Design review of a minibinder against a Parabacteroides HTH LytTR-type domain-containing protein

Target sequence: MNTLNFKEQTQVETAANASSCTDKNTLDNIFIKIQDHFRKISFSDILYIEASGSYCNFYLQTGKITVSYTLAETMQHLSELLFLRVHRSFIINKNHVTSYIGNTFYIGEHMIPIGRQYKKEILSHFNILGTIG

Starting binder sequence: GYALVTLRAGGEQVEILFIREEDDTDDNYADVSFRVRNAQGRIRLSSARVRRTPRAIRRMIRRLRVRDRRIRRMIFRLLRARTLDEVRRVANQ

Predicted complex (target, then binder):
């Protein structure tokens, strides 16, 4: 009786390709460990992320979650179509920006500084009436 | 660096974001953004590089249309501060 079970290897390899890091721009969520479990957090619920020492604070519509990752490490798990690093200490969700004036993004009542080295490309990420893109 | 200060008095609220880069050597200007909620709940946003002279600071304060004198006095003191640490110290007074 020769039963060969290579079916799982082929399907696993196909699934692994779909989950590569180059596919982060098709994701709409991130799993974050909270207490004793991983919780799925939708990208749309994330307003902005702030670096605080060796931690990052995720500011959600429903509250704050703190993780032990750098801002750079955190950015690697976020969609670059939705999130933008705007300061050494801040990543924003572009879809939650309500106003932009000078060196500041406003996300509702929150004021987020824009670092000088980040400002050069920032306007290209927004559809601004009257500009020729 | 940055510092955020919130002032509340007389039914008004003013949030001030002070922005200072580590390589910034010009102490004559404050790089600031404002969010002002007046007593009726209307919001004004503004941003400026404000020269740290009394005349320029008073001009900026007038443009904010803040009525409460305690808030206006505090904004004046905060805009005179030359470092973010001084901003934080003034805000805690």
């Amino acid at each position: 009786m020769n039963t060969l079970n290579f079916k799982e290897q082929t399907q696993v390899e196909t699934a692994a390709n779909a989950s590569s890091c180059t596919d982060k721009n098709t994701l709409d969520n991130i799993f974050i460990k909270i207490q004793d479990h991983f919780r799925k957090i939708s990208f749309s619920d994330i307003l902005y992320i702030e670096a605080s020492g060796s931690y990052c604070n995720f500011y959600l519509q429903t509250g704050k979650i703190t993780v032990s990752y750098t801002l750079a490490e955190t950015m690697q798990h976020l969609s670059e179509l939705l999130f933008l690093r705007v300061h050494r200490s801040f990543i924003i969700n572009k879809n939650h920006v309500t106003s932009y004036i000078g060196n500041t993004f406003y996300i509702g009542e929150h004021m987020i500084p824009i670092g000088r080295q980040y400002k050069k490309e920032i306007l290209s990420h927004f559809n601004i009436l009257g500009t020729i893109g | 660096g940055y510092a955020l200060v919130t002032l509340r008095a007389g039914g008004e609220q003013v949030e001030i974001l002070f922005i200072r880069e580590e390589d910034d050597t010009d102490d004559n200007y404050a790089d600031v953004s404002f969010r002002v909620r007046n007593a009726q709940g209307r919001i004004r946003l503004s941003s400026a590089r404000v020269r740290r002279t009394p005349r320029a600071i008073r001009r900026m304060i007038r443009r904010l249309r803040v009525r409460d004198r305690r808030i206006r006095r505090m904004i004046f003191r905060l805009l005179r501060a030359r470092t973010l640490d001084e901003v934080r110290r003034v805000a805690n007074q």

All structures and binding effects described here are computed predictions, and none has been measured.

Round 1. The starting design, as the current lead, takes p.Glu15Gln, p.Glu21Trp and p.Ser33Asn. Binder Glu15 grazes target Glu109 and Met111, Glu21 lies against target Gly115 and Arg116, and Ser33 hydrogen-bonds to target Thr104. The modelled complex appears about as stable as before, and the changes are dropped. Gln15 and Asn33 add hydrogen bonds, but losses probably offset them, including the bonds to target Asn103 and the Arg116 backbone.

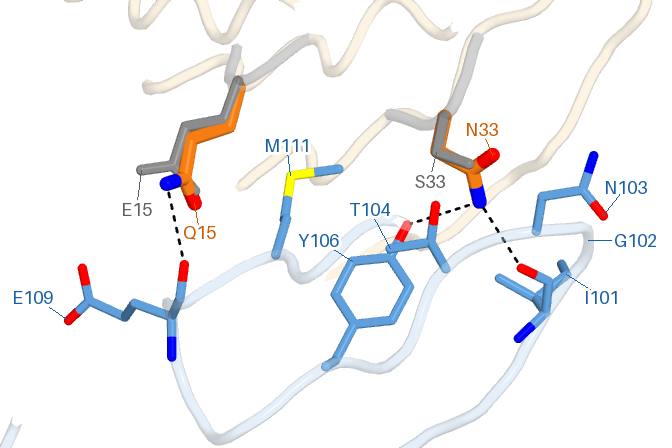
Changes p.Ser33Asn and p.Glu15Gln near target Thr104, Tyr106 and Glu109, with old side chains gray, new ones orange and target residues blue. The close-ups each come from a single predicted structure, whose polar contacts are dashed; a bond that most other predictions lack is treated as absent in the text.

Round 2. In strand 4, p.Ser47Ala removes the hydroxyl from a residue resting on target Ile101. Predicted affinity hardly alters, so serine stays. Alanine keeps the contact, suggesting that the hydroxyl contributes little.

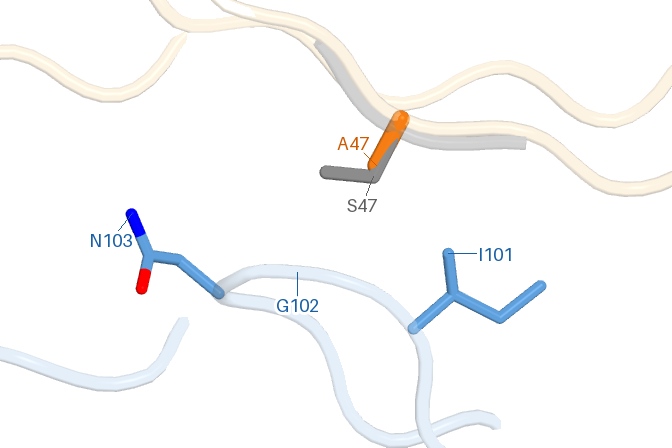
Change p.Ser47Ala beside target Ile101.

Round 3. This round combines p.Ile19Thr, p.Ser33Asn and p.Ser46Trp. Binder Ile19 sits against target Asn103 and Pro113, Ser33 bonds to target Thr104, and Ser46 skims target Ile101 and Tyr106. The variant shows greatly reduced predicted binding. It has no reliable placement on the target; lost hydrophobic packing or tryptophan's bulk could be responsible.

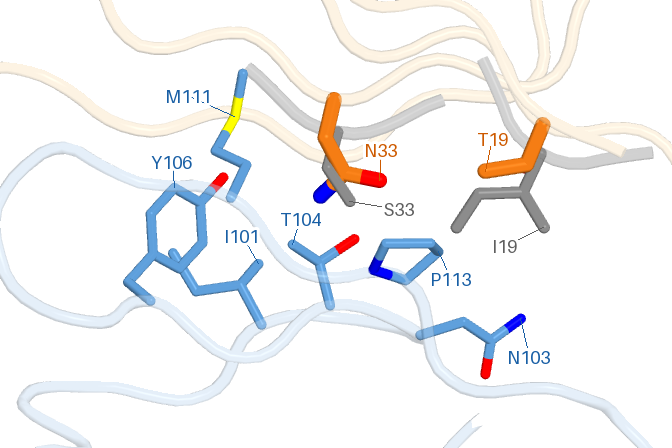
Changes p.Ser33Asn and p.Ile19Thr near target Asn103, Thr104 and Pro113.

Round 4. The changes are p.Tyr2Trp, p.Asp24Trp and p.Asp31His. Binder Tyr2 contacts target Glu50, Phe90 and Pro113, Asp24 forms a salt bridge with target Arg116, and Asp31 hydrogen-bonds to target Asn103. The combination is likely a large setback. With no dependable model of the complex, the cause cannot be assigned.

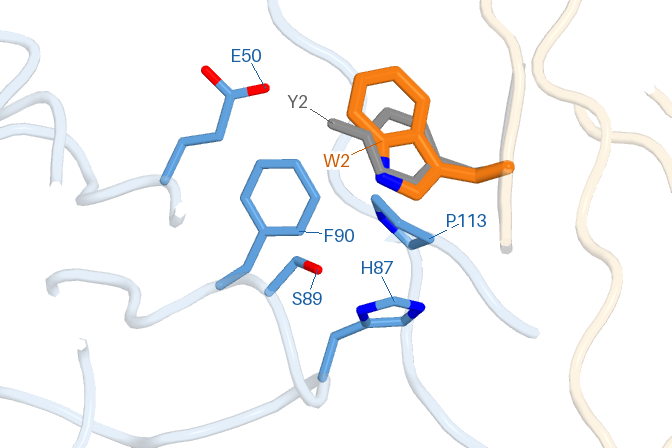
Change p.Tyr2Trp, overlaid on the earlier pose, near target Glu50, Phe90 and Pro113.

Round 5. Here p.Leu17Tyr joins p.Asp24Tyr and p.Phe34Met. Binder Leu17 nestles among target Thr104, Met111 and Pro113, Asp24 pairs with target Arg116, and the Phe34 backbone bonds to target Tyr106. The mutant is expected to bind far less avidly than the current lead. Its position is uncertain, so contacts cannot explain the loss.

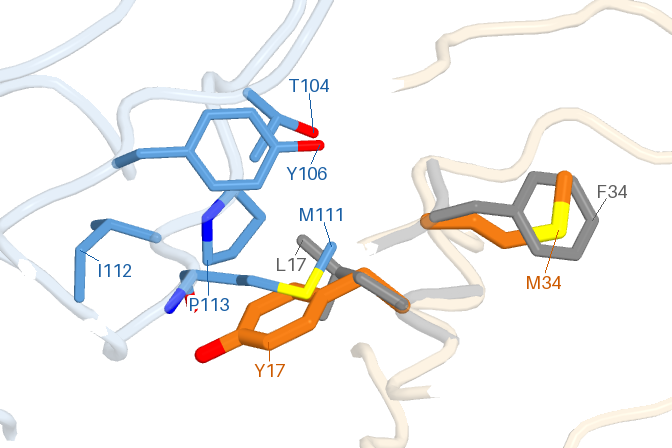
Changes p.Leu17Tyr and p.Phe34Met, overlaid on the earlier pose, near target Tyr106, Met111 and Pro113.

Round 6. In strand 3, p.Ser33Tyr replaces the small residue that touches and hydrogen-bonds to target Thr104. The binder likely ranks far below the current lead. No trustworthy bound arrangement emerges, perhaps because the ring needs more room than this site offers.

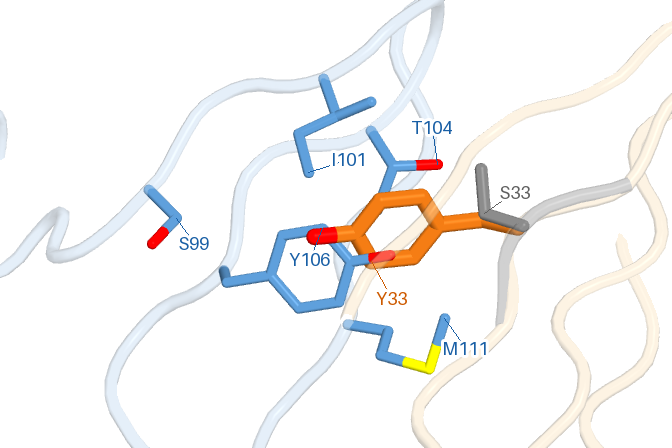
Change p.Ser33Tyr, overlaid on the earlier pose, near target Ile101, Thr104 and Tyr106.

Round 7. In strand 1, p.Tyr2Phe removes the hydroxyl from a residue that bonds to target Glu50 and lies against Phe90 and Pro113. The computed complex appears about as stable as the current lead's, so tyrosine stays. The hydrogen bond disappears while the packing survives, implying that the ring does the useful work.

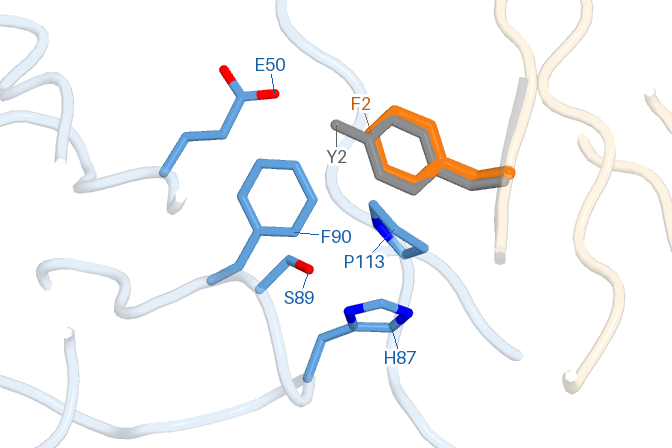
Change p.Tyr2Phe beside target Glu50, Phe90 and Pro113.

Round 8. The change p.Ser33Ala deletes the hydroxyl that bonds to target Thr104. It decreases predicted affinity. Alanine still touches Thr104 but makes no hydrogen bond, and binder Leu17 loses its contact with that threonine. The serine bond may therefore help seat the neighbouring hydrophobic packing.

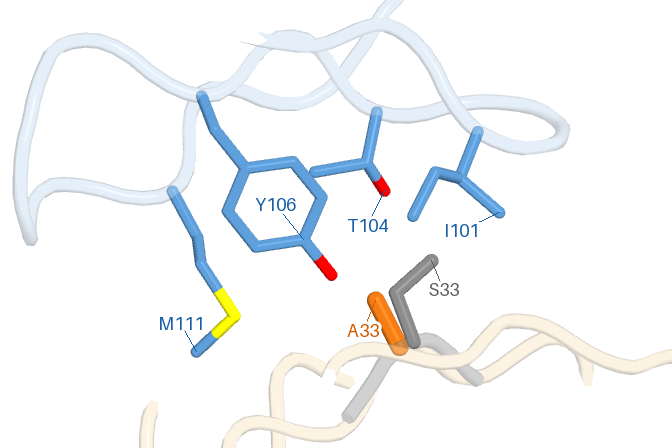
Change p.Ser33Ala beside target Thr104 and Tyr106.

Round 9. In a binder loop, p.Asp24Ile replaces a salt-bridge partner of target Arg116. The variant shows reduced binding in the prediction. Its placement is unreliable, but losing a negative charge near the arginine is a plausible cause.

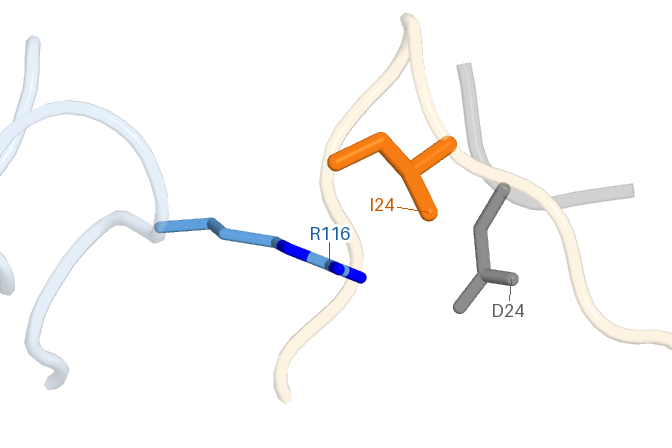
Change p.Asp24Ile with target Arg116.

Round 10. The binder takes p.Asp23Tyr, p.Arg35Leu and p.Ser47Met. The old residues respectively form a salt bridge with target Arg116, lean on Glu109 and touch Ile101. Together the changes are likely a major setback. No credible complex is available to separate their effects, though another acidic partner of Arg116 is gone.

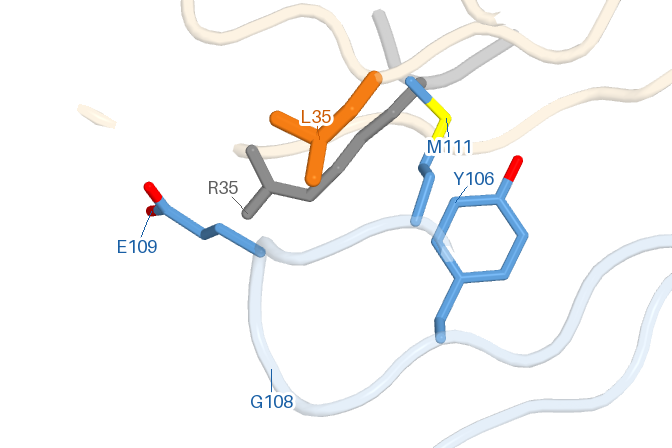
Change p.Arg35Leu near target Tyr106, Glu109 and Met111.

Round 11. In strand 3, p.Arg35His shortens a side chain lying against target Glu109. The mutant is expected to bind much as the current lead does and is not kept. Histidine touches target Glu109 and Met111, suggesting that arginine's charge is dispensable here.

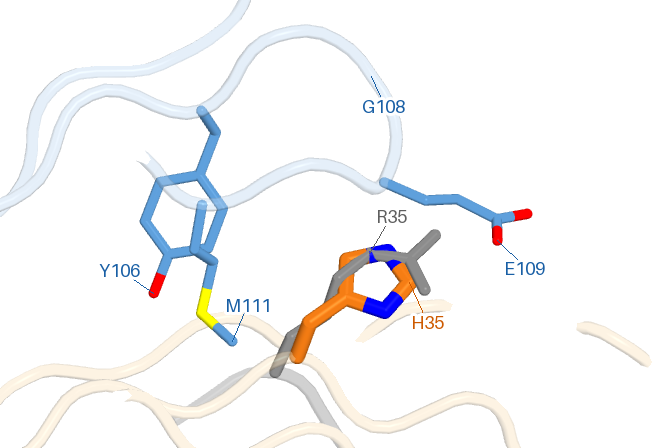
Change p.Arg35His beside target Glu109 and Met111.

Round 12. This round combines p.Tyr2Phe, p.Leu4His and p.Arg35Leu. Binder Tyr2 contacts target Glu50, Phe90 and Pro113, Leu4 brushes target Met111, and Arg35 leans on target Glu109. The variant likely ranks above the current lead and replaces it. Phe2 gives up the Glu50 bond but adds packing with target His87, while His4 and Leu35 keep their predecessors' contacts. Binder Ile43 now reaches target Glu109, and the Ser46 backbone bonds to target Tyr106. Closer seating of the sheet may explain the gain, which cannot be credited to any single change.

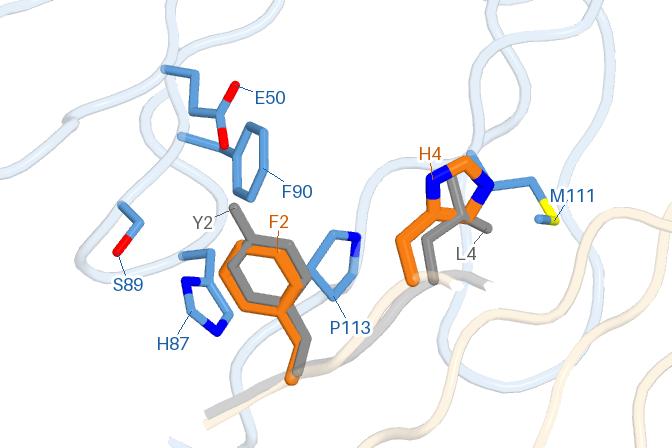
Changes p.Tyr2Phe and p.Leu4His near target His87, Phe90, Met111 and Pro113.

Round 13. In strand 2, p.Glu15Lys reverses the charge of a residue that only grazes target Met111. The change increases predicted affinity and is carried into the current lead. Lys15 forms a salt bridge with target Glu109, and binder His4 gains a hydrogen bond to the target's Met111 backbone. Replacing a like charge near Glu109 with an opposite one probably accounts for the benefit, since the neutral glutamine of round 1 could not form such a pair.

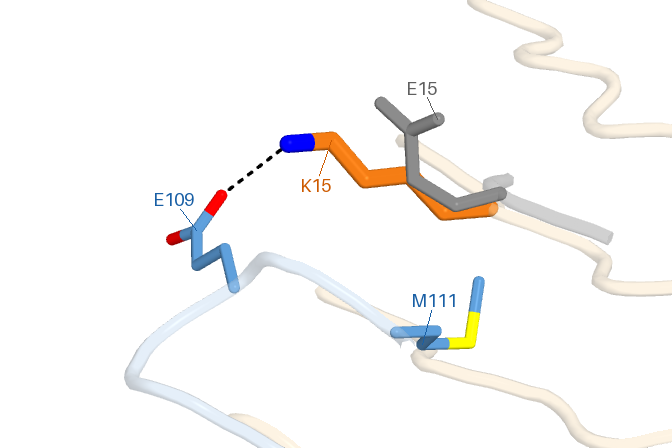
Change p.Glu15Lys beside target Glu109 and Met111.

Round 14. Also in strand 2, p.Leu17Tyr alters the residue seated among target Thr104, Met111 and Pro113. The variant shows sharply reduced predicted binding. It cannot be placed with confidence; a larger, hydroxyl-bearing ring may fit poorly in this mostly nonpolar site.

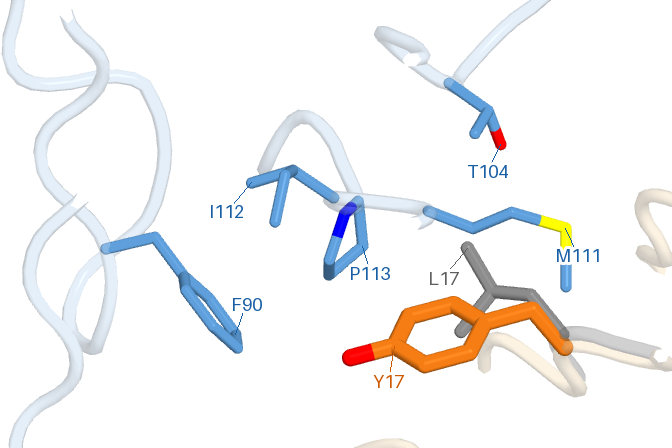
Change p.Leu17Tyr near target Thr104, Met111 and Pro113.

Round 15. The changes are p.Leu17Thr, p.Asp31Asn and p.Ser46Tyr. Binder Leu17 rests on target Thr104, Met111 and Pro113, Asp31 bonds to target Asn103, and the Ser46 backbone bonds to target Tyr106. This is likely a severe setback. Thr17 and Tyr46 make only glancing contacts, and Asn31 holds none consistently. All three sites loosen, so the loss may be shared.

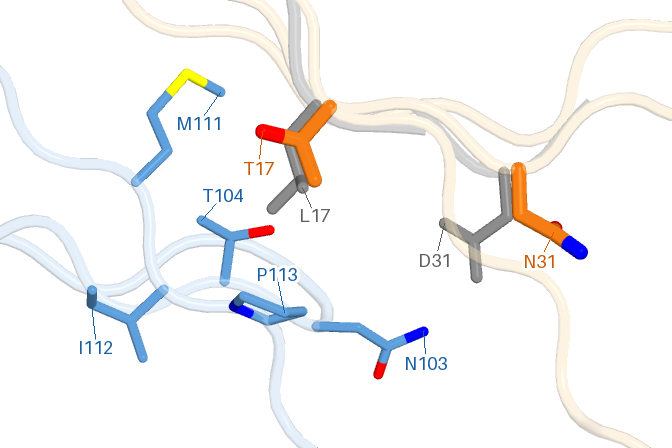
Changes p.Leu17Thr and p.Asp31Asn near target Asn103, Met111 and Pro113.

Round 16. The loop change p.Glu21Asp shortens a residue that lies against target Arg116 and bonds to its backbone. The mutant is predicted to bind about as avidly as the current lead, so glutamate stays. Asp21 trades the backbone bond for a salt bridge with the same arginine, apparently an even exchange.

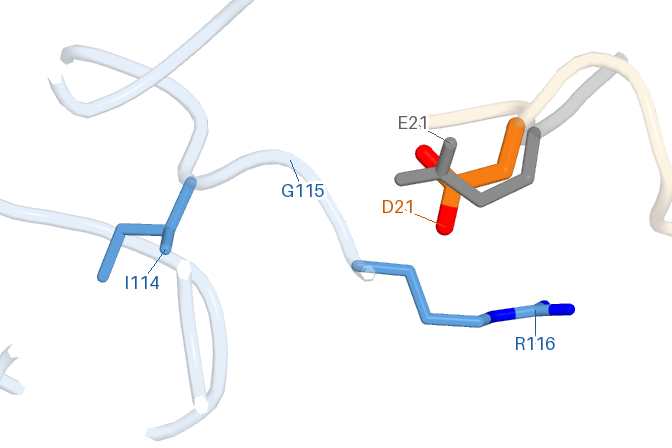
Change p.Glu21Asp beside target Gly115 and Arg116.

Round 17. The change p.Phe2Leu removes the ring that meets target His87, Phe90 and Pro113. The binder likely ranks far below the current lead. Leucine keeps the last two contacts but misses His87, and binder His4, Leu17 and Ile19 lose links to target Met111, Thr104 and Asn103, respectively. A six-membered aromatic ring seems to help position the wider interface.

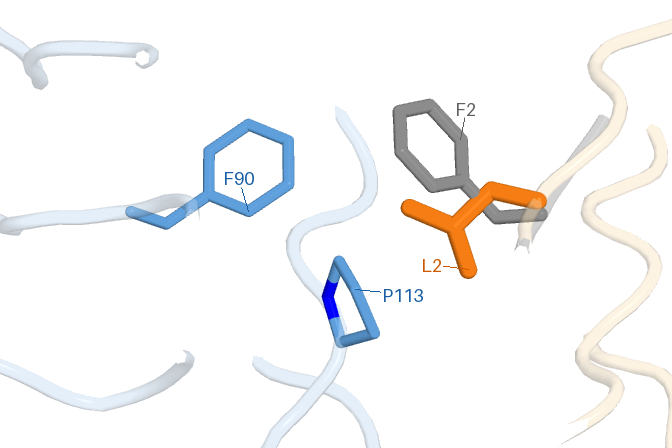
Change p.Phe2Leu near target Phe90 and Pro113, with the old binder overlaid on the new pose.

Round 18. With p.Leu17Phe, a nonpolar ring replaces the leucine touching target Thr104, Met111 and Pro113. The modelled complex appears much less stable than the current lead's. Phe17 contacts target Ile112 in place of Thr104, while binder Glu21 and Asp31 let go of target Arg116 and Asn103. Given the tyrosine result, shape probably matters here as well as hydrophobicity.

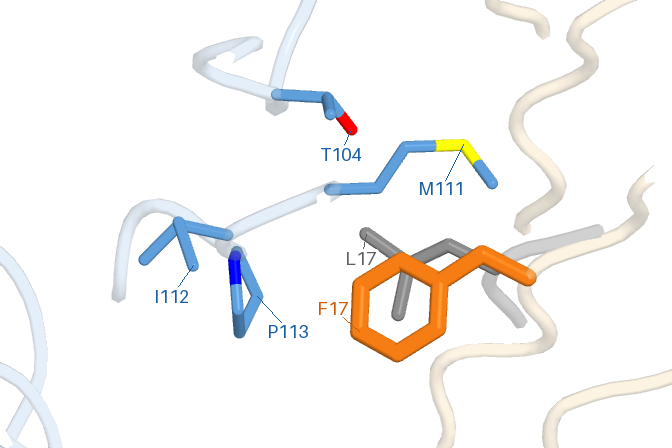
Change p.Leu17Phe beside target Met111, Ile112 and Pro113.

Round 19. The change p.Ser33Tyr, now made in the current lead, again replaces the hydrogen-bond partner of target Thr104. It greatly decreases predicted affinity. Tyrosine spreads over target Ile101 through Thr104 and bonds to the Asn103 backbone, but binder Glu21, Asp31 and Ser46 lose their hydrogen bonds to the target. The ring seems to gain local contact at the expense of the overall fit.

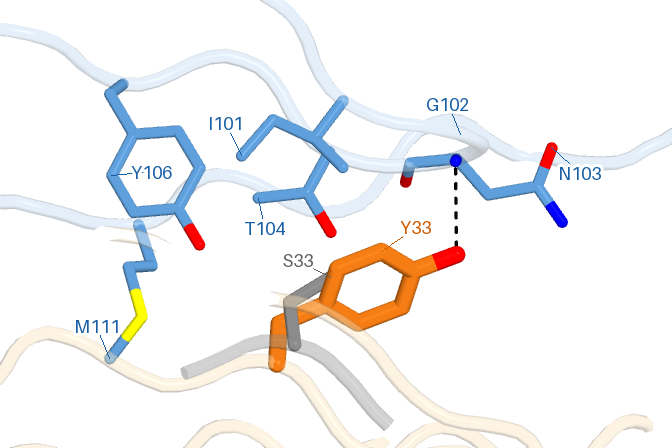
Change p.Ser33Tyr beside target Ile101, Gly102, Asn103 and Thr104.

The best design comes from round 13 and carries p.Tyr2Phe, p.Leu4His, p.Glu15Lys and p.Arg35Leu. It is predicted to bind far better than the start, with a confidently modelled interface.

Final binder sequence: GFAHVTLRAGGEQVKILFIREEDDTDDNYADVSFLVRNAQGRIRLSSARVRRTPRAIRRMIRRLRVRDRRIRRMIFRLLRARTLDEVRRVANQ

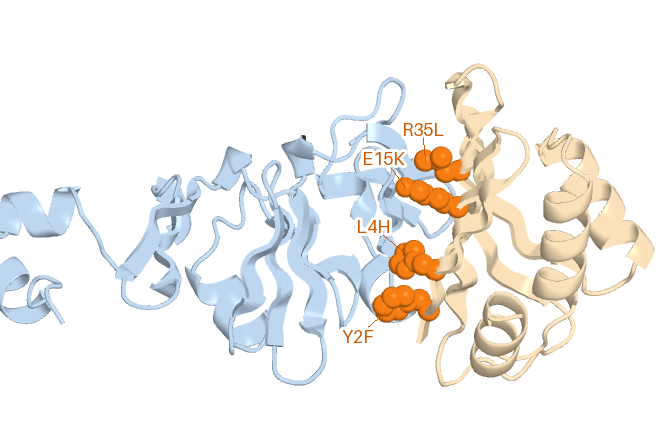
The whole final complex, with the target pale blue, the binder pale orange and side chains that differ from the start as orange spheres.

The predictions favor a phenyl-sized ring at binder position 2 against target His87, Phe90 and Pro113, leucine at 17 against target Thr104, Met111 and Pro113, and a small hydrogen-bonding residue at 33 facing target Thr104. Binder Ile19 and Leu45 extend the packing. Hydrogen bonds run from binder His4 to the target's Met111 backbone, from Asp31 to target Asn103, and from the Phe34 and Ser46 backbones to target Tyr106.

They also favor complementary charges: binder Lys15 and Arg37 toward target Glu109, and an acidic loop at positions 21 to 24 toward target Arg116. Binder position 35 tolerates histidine or leucine, and 47 accepts alanine. The changes to avoid are aromatic rings at 17 or 33, loss of the ring at 2, loss of hydrogen bonding at 33, and a hydrophobic replacement for Asp24.